# Minibinder variants against a MarR family transcriptional regulator

The target is a MarR family transcriptional regulator from Pseudomonadota.

Target sequence: MLIHCKRAYEPAMADDGQRFLVDRLWPRGVSHERLQAQWLKEVAPSNELRQWFDHRAERWDEFRQRYWRELAAQPRSLAPLRDALAAGPVTLVYGARDTGHNQAVALRDYLLAHPRRAA

Starting binder sequence: NDEDYEEDPGEEGNRIREIISFLYFAKAQFRKFAKMIDKIASYAESGKLKEAKELFIALLRQMNALAKNGIYVYEKHFAR

In silico complex, binder last:
């Protein structure tokens, strides 16, 4: 499985494969044409978790644990990502400035730790 | 963070944006598929049938994934 994480402001590249925006809110100033990603709002952290985390890196370990529990509680929301991963590379697109402590990184780690079983 | 994100336009605004974002994503995918078709044809004309076959099945898998994602969008936003 090949999963990239890219900020919404970085150029879309052919090697990105299928692109998914994984924010609950839309990144400021990004057009649909520039984004070239399916907005998968339902996999984003809840508003409560996003607001609690507030980009505070010291809260990263707890954010990740809580976000993983949200993902496990709604496994159907991952179907577009899992279907796309079966067809090729995927890029998780996000707006946050912190490239190491954001929901796209946590989601990538979740998908790598919980691959789809042959159904 | 509110600084990095636009104001929440509400449920209907988000629904519209989800639909439009899929349409622009699909448009980019069709451009990619057109290029893959050109390359498959080039391989076949050159007698590189193994390479043509491998890229053809990759194309079909990606087209199928796009169709599944489109059905997901349709079911979420239109078929209620």
């Amino acid at each position: 499985m090949l999963i990239h994480c890219k900020r919404a402001y970085e150029p879309a590249m052919a090697d990105d494969g299928q692109r998914f925006l994984v924010d609950r809110l839309w990144p400021r100033g990004v057009s649909h044409e520039r984004l070239q990603a399916q907005w998968l709002k339902e996999v984003a952290p809840s508003n409560e978790l996003r607001q609690w985390f507030d980009h505070r890196a010291e809260r990263w370990d707890e954010f990740r644990q809580r976000y993983w529990r949200e993902l496990a509680a709604q496994p159907r929301s991952l179907a577009p990502l899992r279907d796309a991963l079966a067809a090729g590379p995927v890029t998780l697109v996000y707006g946050a400035r912190d490239t190491g402590h954001n929901q796209a990184v946590a989601l990538r780690d979740y998908l790598l730790a919980h691959p789809r079983r042959a159904a | 963070n509110d600084e990095d994100y636009e104001e929440d336009p509400g449920e209907e605004g988000n629904r519209i944006r989800e639909i439009i974002s899929f349409l622009y994503f699909a448009k980019a995918q069709f451009r990619k598929f057109a290029k893959m078709i050109d390359k498959i044809a080039s391989y076949a004309e050159s007698g590189k049938l193994k390479e043509a076959k491998e890229l053809f099945i990759a194309l079909l898998r990606q087209m199928n994934a796009l169709a599944k994602n489109g059905i997901y969008v349709y079911e979420k936003h239109f078929a209620r």

All structures and binding effects described here are predicted, not measured.

## The first helix and the rim of the interface

The binder's Gln29, in helix 1, only grazes the target's Gly17 and Gln18. What does Q29R do to binding strength? Predicted strength increases. Arg29 rests against the target's Gln18, probably helped by its longer reach, and the binder's Lys68 meets the target's Asp83. This variant becomes the template, the best design so far, on which further substitutions are made.

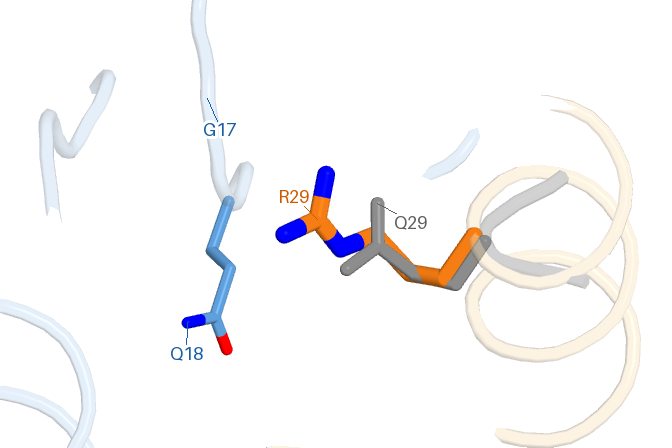
Q29R near the target's Gly17 and Gln18, with the old side chain gray, the new one orange and target residues blue. Throughout, dashed lines are the polar contacts of just the one model drawn; only those that persist from model to model count as bonds in the text.

Beside Arg29 and its contact with the target's Gln18, the binder's Arg31 just brushes the target's Gln36. Does R29Q+R31P make the binder less sticky? Yes, far less in the prediction, which finds no reliable bound arrangement. Proline may disrupt helix 1, though the variant also gives up Arg29.

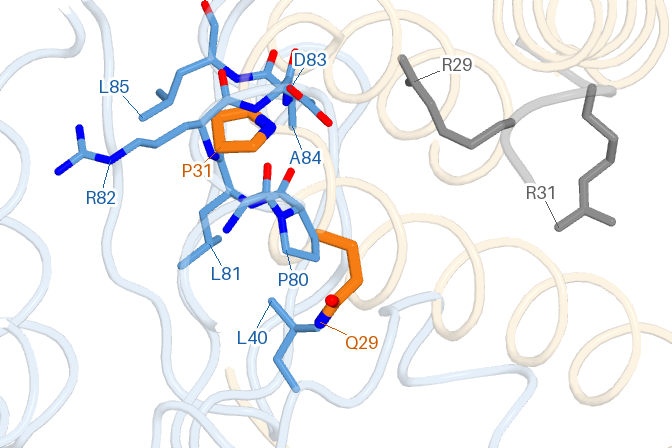
R29Q+R31P laid onto the earlier design's pose, with the target's Leu40 and Ala79 to Leu85.

The binder's Arg61, in helix 2, hardly reaches the target's Ala87. Does R61Q weaken the interaction? No, the modelled interaction is essentially unaffected. Gln61 settles against Ala87, apparently too peripheral a contact to matter, and the template keeps arginine.

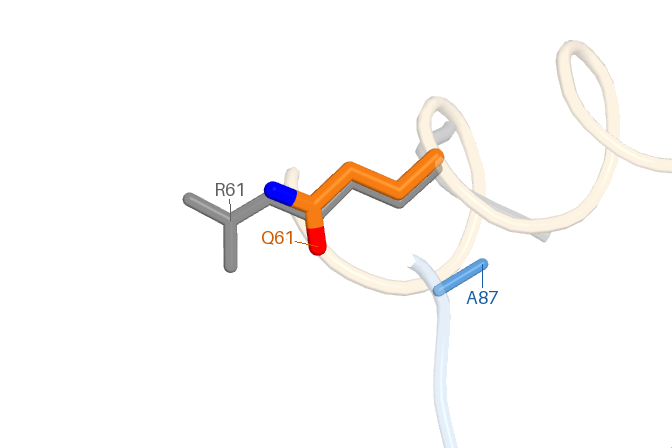
R61Q beside the target's Ala87.

The binder's Ser21 lies against the target's Trp26 and hydrogen-bonds with His32 and the Trp39 backbone, while Gln62, in helix 2, skims the target's Ala87. Is S21I+Q62M worth synthesizing for tighter binding? No, it is predicted to bind far worse. No dependable complex emerges. Isoleucine has no hydroxyl and may crowd the serine's site, but neither substitution is tested alone.

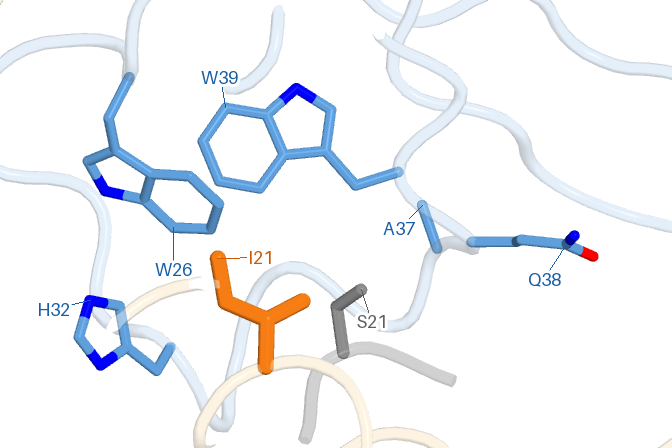
S21I among the target's Trp26, His32 and Ala37 to Trp39.

In helix 1, Phe22 leans on the target's Gln38, and Tyr24 on its His32 and Glu33. Is F22H+Y24L predicted to improve on the template? No, it is a large step backward. Leu24 keeps both partners, but His22 nearly loses Gln38, and the binder's Ser21 loses its bond to His32. Smaller side chains may cover this surface less well, though the blame cannot be divided.

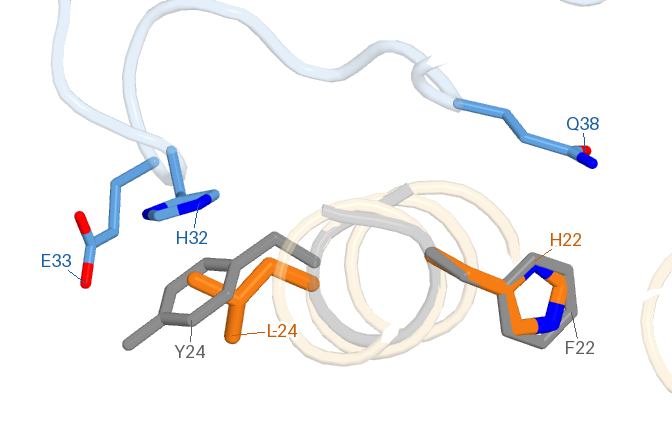
F22H+Y24L with the target's His32, Glu33 and Gln38.

## Around the target's Gln38, Trp39 and Glu42

The binder's Glu18, in helix 1, touches the target's Trp39 and sits near the like-charged Glu42, with which Lys76 of helix 2 forms a salt bridge. Is the binder worse after E18Q+K76R? No, it is predicted to bind better, and this becomes the template. The binder's Gln18 adds contact with Lys41 and hydrogen bonds to Glu42 and the Trp39 backbone, while Arg76 keeps the bridge and lies against Glu42. The pair may suit this acidic spot better, but neither can claim the gain alone.

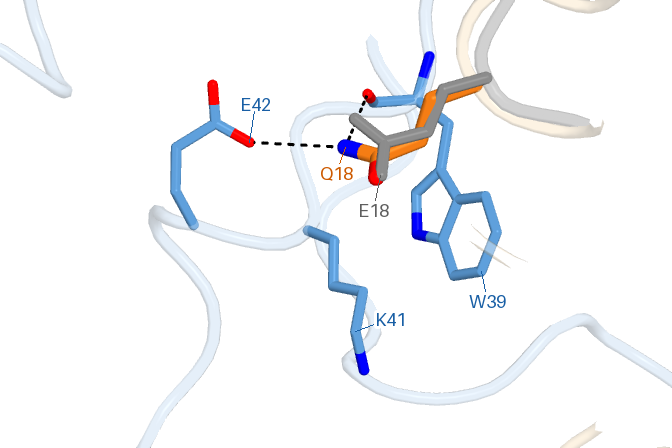
E18Q beside the target's Trp39, Lys41 and Glu42.

The binder's Asn69, in helix 2, hydrogen-bonds to the target's Gln38. How does N69D affect binding strength? Predicted strength drops sharply. Asp69 still touches Gln38, but the hydrogen bond disappears, as do others from the binder's Glu6 and Ser21. The site probably needs a neutral amide that can donate a hydrogen bond, so Asn69 stays.

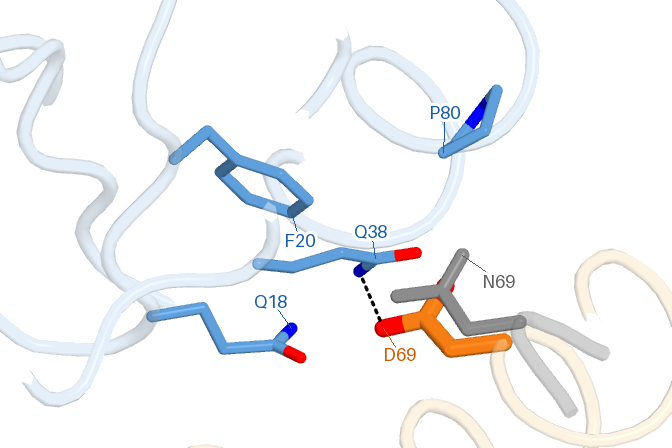
N69D with the target's Gln18, Phe20, Gln38 and Pro80.

Arg17 of helix 1 nestles among the target's Trp26, His32 and Trp39. Does R17Y leave the binder less sticky? Yes, the prediction is for weaker binding. Tyr17 touches the same residues, but the binder's Glu6 and Ser21 each lose a hydrogen bond. A flexible, positive side chain plausibly suits these aromatic rings better than another ring does.

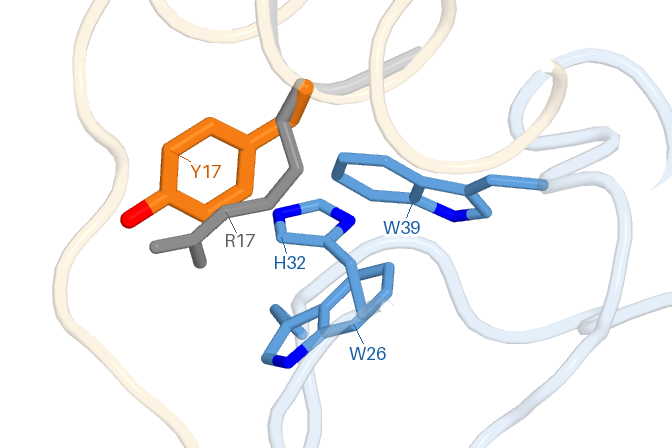
R17Y among the target's Trp26, His32 and Trp39.

Phe25 of helix 1 covers the target's Gln18, Gln36, Ala37 and Gln38. Does F25N weaken the interaction? No, the modelled interaction tightens. Asn25 hydrogen-bonds to the target's Gln18 and Gln36 backbone while still touching Ala37 and Gln38, and the binder's Ser21 and Arg29 gain contacts. A small amide seems to match this polar patch and let the helix sit closer. Asn25 joins the template.

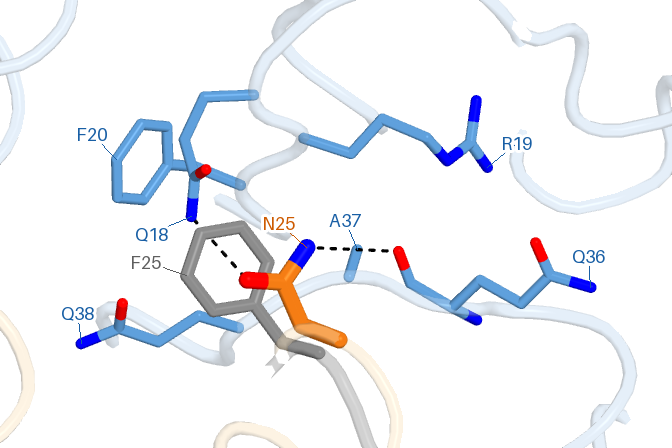
F25N with the target's Gln18 to Phe20 and Gln36 to Gln38.

The binder's Gln18 now rests on the target's Trp39 and Lys41, and Asn69 still bonds to the target's Gln38. Is Q18K+N69Q worth making for tighter binding? No, it is expected to bind far worse. Lys18 keeps both contacts but brings positive charge near Lys41, while Gln69 trades the hydrogen bond for contact with the target's Phe20. Either could hurt, although the lost bond echoes N69D.

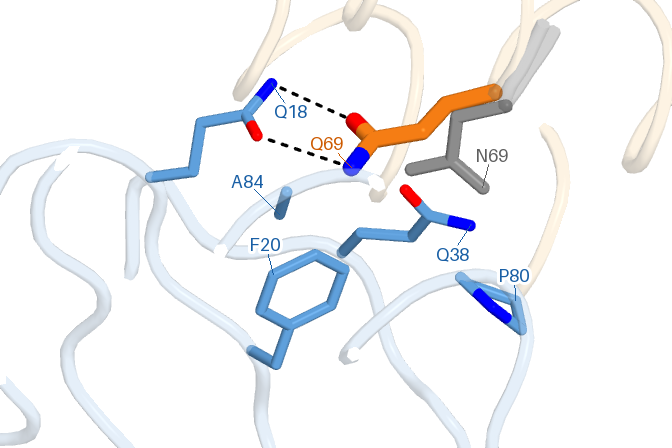
N69Q with the target's Gln18, Phe20, Gln38, Pro80 and Ala84.

With the binder's Gln18 still against the target's Trp39 and Lys41, is Q18I a predicted improvement? No, the two are roughly equal. Ile18 keeps both contacts, suggesting that filling this space matters more than polarity. The template retains glutamine.

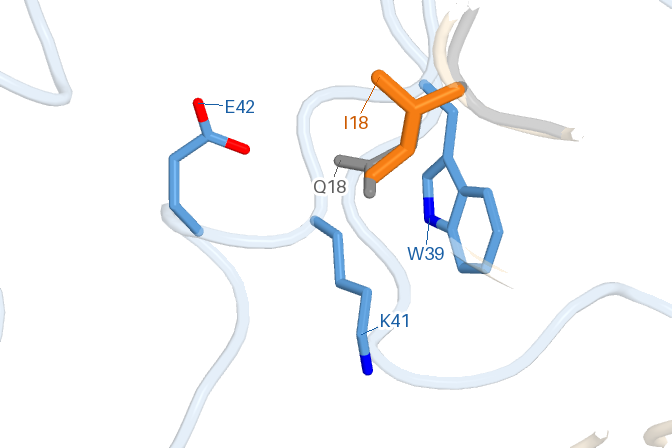
Q18I beside the target's Trp39, Lys41 and Glu42.

## The N-terminal loop and both helices

Asp8, in the binder's N-terminal loop, touches the target's Leu25, and Ile20 of helix 1 touches its His32. Is the binder worse after D8M+I20Y? Yes, it is predicted to bind worse. Tyr20 stays on His32, but Met8 leaves Leu25 and only grazes Trp39, and the binder's Asn14 loses Trp39 and Lys41. The start of helix 1 may shift, through either substitution or both.

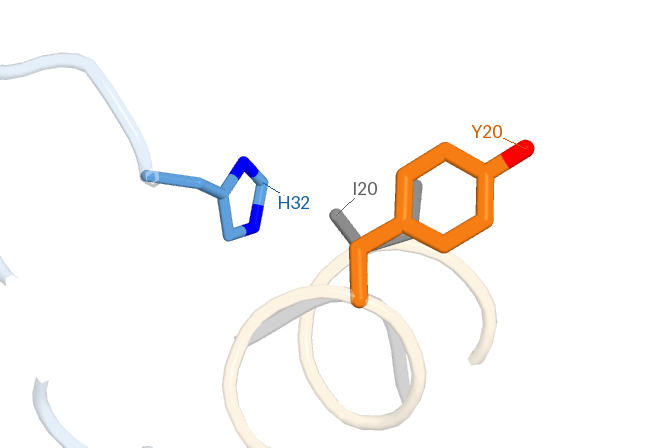
I20Y beside the target's His32.

The binder's Arg17 sits among the target's Trp26, His32 and Trp39, while Arg61 is scarcely in reach of Ala87. What is the impact of R17Y+R61I? Computed binding strength falls steeply. Tyr17 keeps those neighbours and Ile61 meets Ala87, but the binder's Asp2 and Asn25 lose hydrogen bonds to the target's His55 and Gln18. R17Y was unfavorable alone on an earlier template, so it probably contributes, while the share of R61I is unknown.

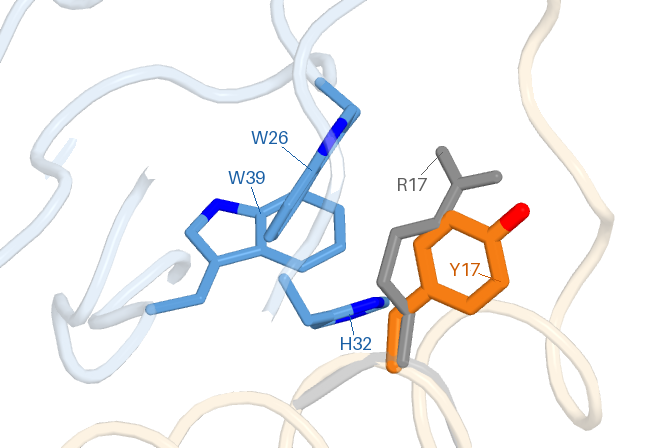
R17Y with the target's Trp26, His32 and Trp39.

Does Q18D, replacing the binder glutamine that lies on the target's Trp39 and Lys41, reduce stickiness? Yes, the binder is predicted to be less sticky. Asp18 loses Lys41 and hardly reaches Trp39. It is probably too short and polar to fill the space that glutamine or isoleucine occupies.

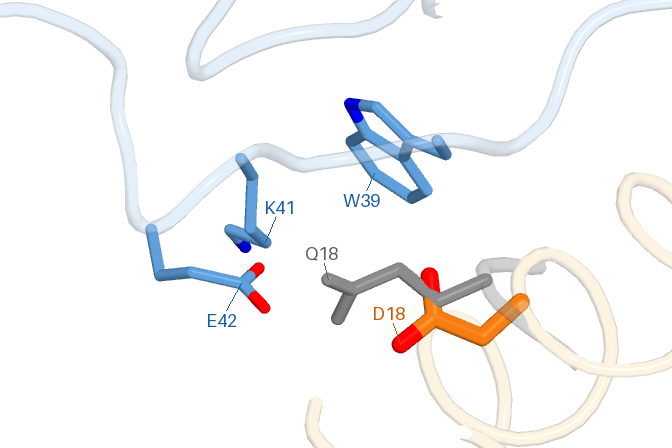
Q18D near the target's Trp39, Lys41 and Glu42.

The loop's Asp4 forms a salt bridge with the target's Arg97 and a backbone hydrogen bond with its Arg28, while the binder's Tyr24 lies on His32 and Glu33. Does D4F+Y24Q weaken the interaction? Yes, the modelled interaction weakens. Phe4 keeps the backbone bond and adds one to the target's Tyr9, but cannot form the salt bridge. Gln24 loses Glu33, and the binder's Asn25 loses both hydrogen bonds. Either substitution could be responsible.

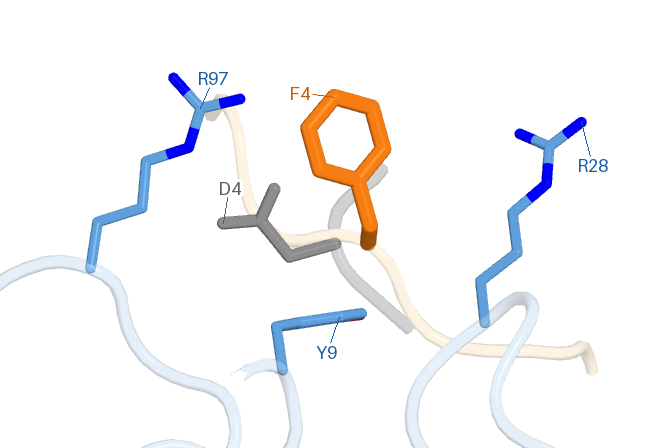
D4F with the target's Tyr9, Arg28 and Arg97.

Q18E restores the binder's original residue in place of the glutamine touching the target's Trp39 and Lys41. Is it worth synthesizing? Probably not, as predicted binding looks unchanged. Glu18 loses Lys41 and sits near the like-charged Glu42, yet still reaches Trp39. Reach seems to outweigh charge here, which cautions against crediting the earlier gain to E18Q alone.

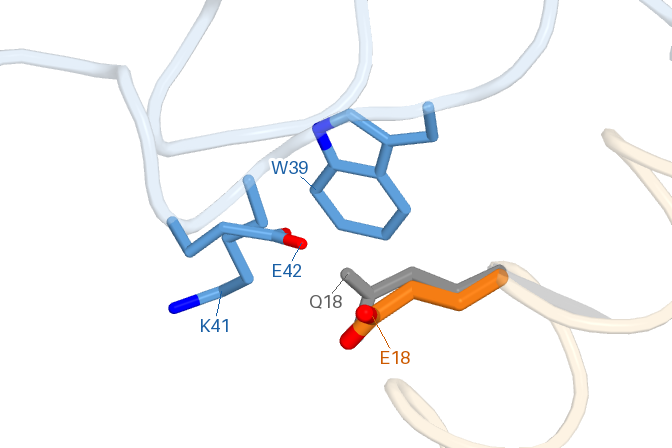
Q18E beside the target's Trp39, Lys41 and Glu42.

The binder's Arg61 has only a glancing contact with the target's Ala87. Is R61E predicted to be an improvement? No, it is roughly equal. Glu61 is just as distant, which probably explains why reversing the charge matters little. The binder's Asn25 and Arg29 lose hydrogen bonds to the target's Gln18 without evident cost.

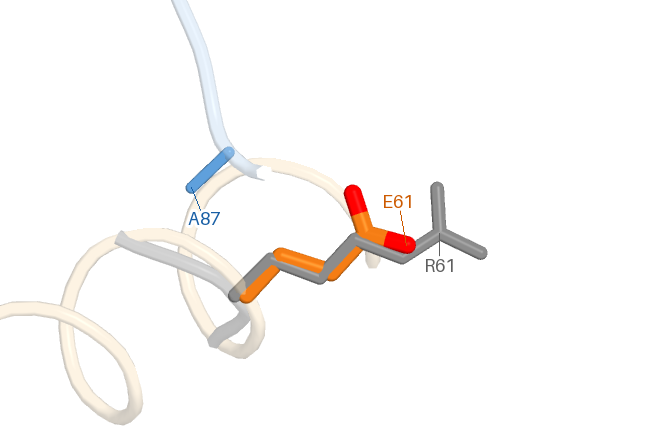
R61E near the target's Ala87.

The binder's Arg76 forms a salt bridge with the target's Glu42. Is the binder worse after R76Q? No, it is predicted to bind about the same. Gln76 makes no lasting contact, but the binder's Gln18 regains hydrogen bonds to Glu42 and the Trp39 backbone, which may compensate. The template keeps Arg76.

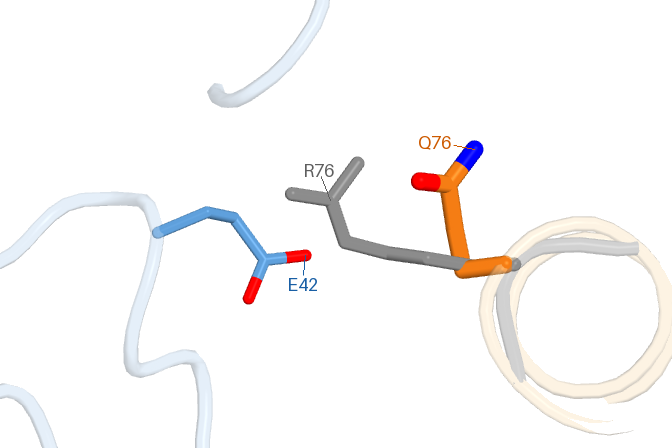
R76Q near the target's Glu42.

The loop's Tyr5 tucks among the target's Asp23, Leu25, Trp26, Pro27 and Gly95, hydrogen-bonding to Asp23 and the Ala96 backbone. How does Y5F affect binding strength? Predicted strength is essentially unaffected. Phe5 loses those two bonds but keeps the ring contacts and a backbone bond to Arg28, so the ring appears to matter more than the hydroxyl. Tyrosine stays.

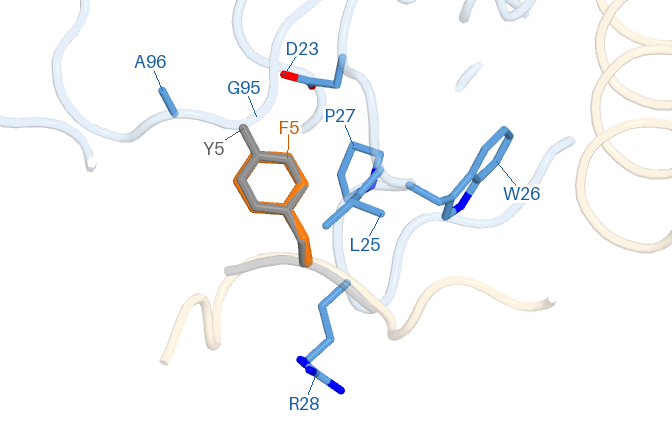
Y5F among the target's Asp23, Leu25 to Arg28, Gly95 and Ala96.

## What this target wants from a binder

The best design carries E18Q+F25N+Q29R+K76R. It has a confidently modelled interface and is predicted to bind far better than the starting design.

Final binder sequence: NDEDYEEDPGEEGNRIRQIISFLYNAKARFRKFAKMIDKIASYAESGKLKEAKELFIALLRQMNALAKNGIYVYERHFAR

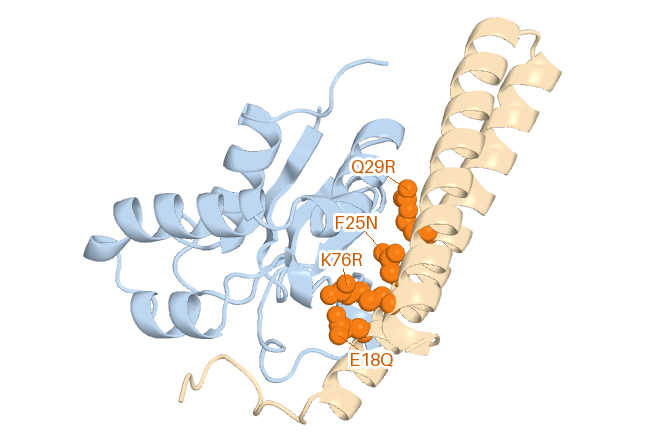
The whole final complex, with the target pale blue, the binder pale orange and side chains that differ from the start as orange spheres.

In helix 1, the predictions favor arginine at binder position 17 among the target's aromatic rings, a small amide at 25 for the target's Gln18 and Gln36, and arginine at 29. Position 18 needs enough bulk and reach to meet the target's Trp39, which glutamine, glutamate and isoleucine all provide. In helix 2, they favor Asn69 bonded to the target's Gln38, while position 61 tolerates glutamine or glutamate and the salt bridge at 76 appears dispensable. The loop runs along the target's Trp26 to Arg28, with either tyrosine or phenylalanine serving at binder position 5.

The predictions argue against tyrosine at 17 and aspartate at 18 or 69. With less certainty, since these positions changed only in pairs, they also favor keeping the binder's Asp4, Asp8, Ile20, Ser21, Phe22 and Tyr24, and avoiding proline within helix 1.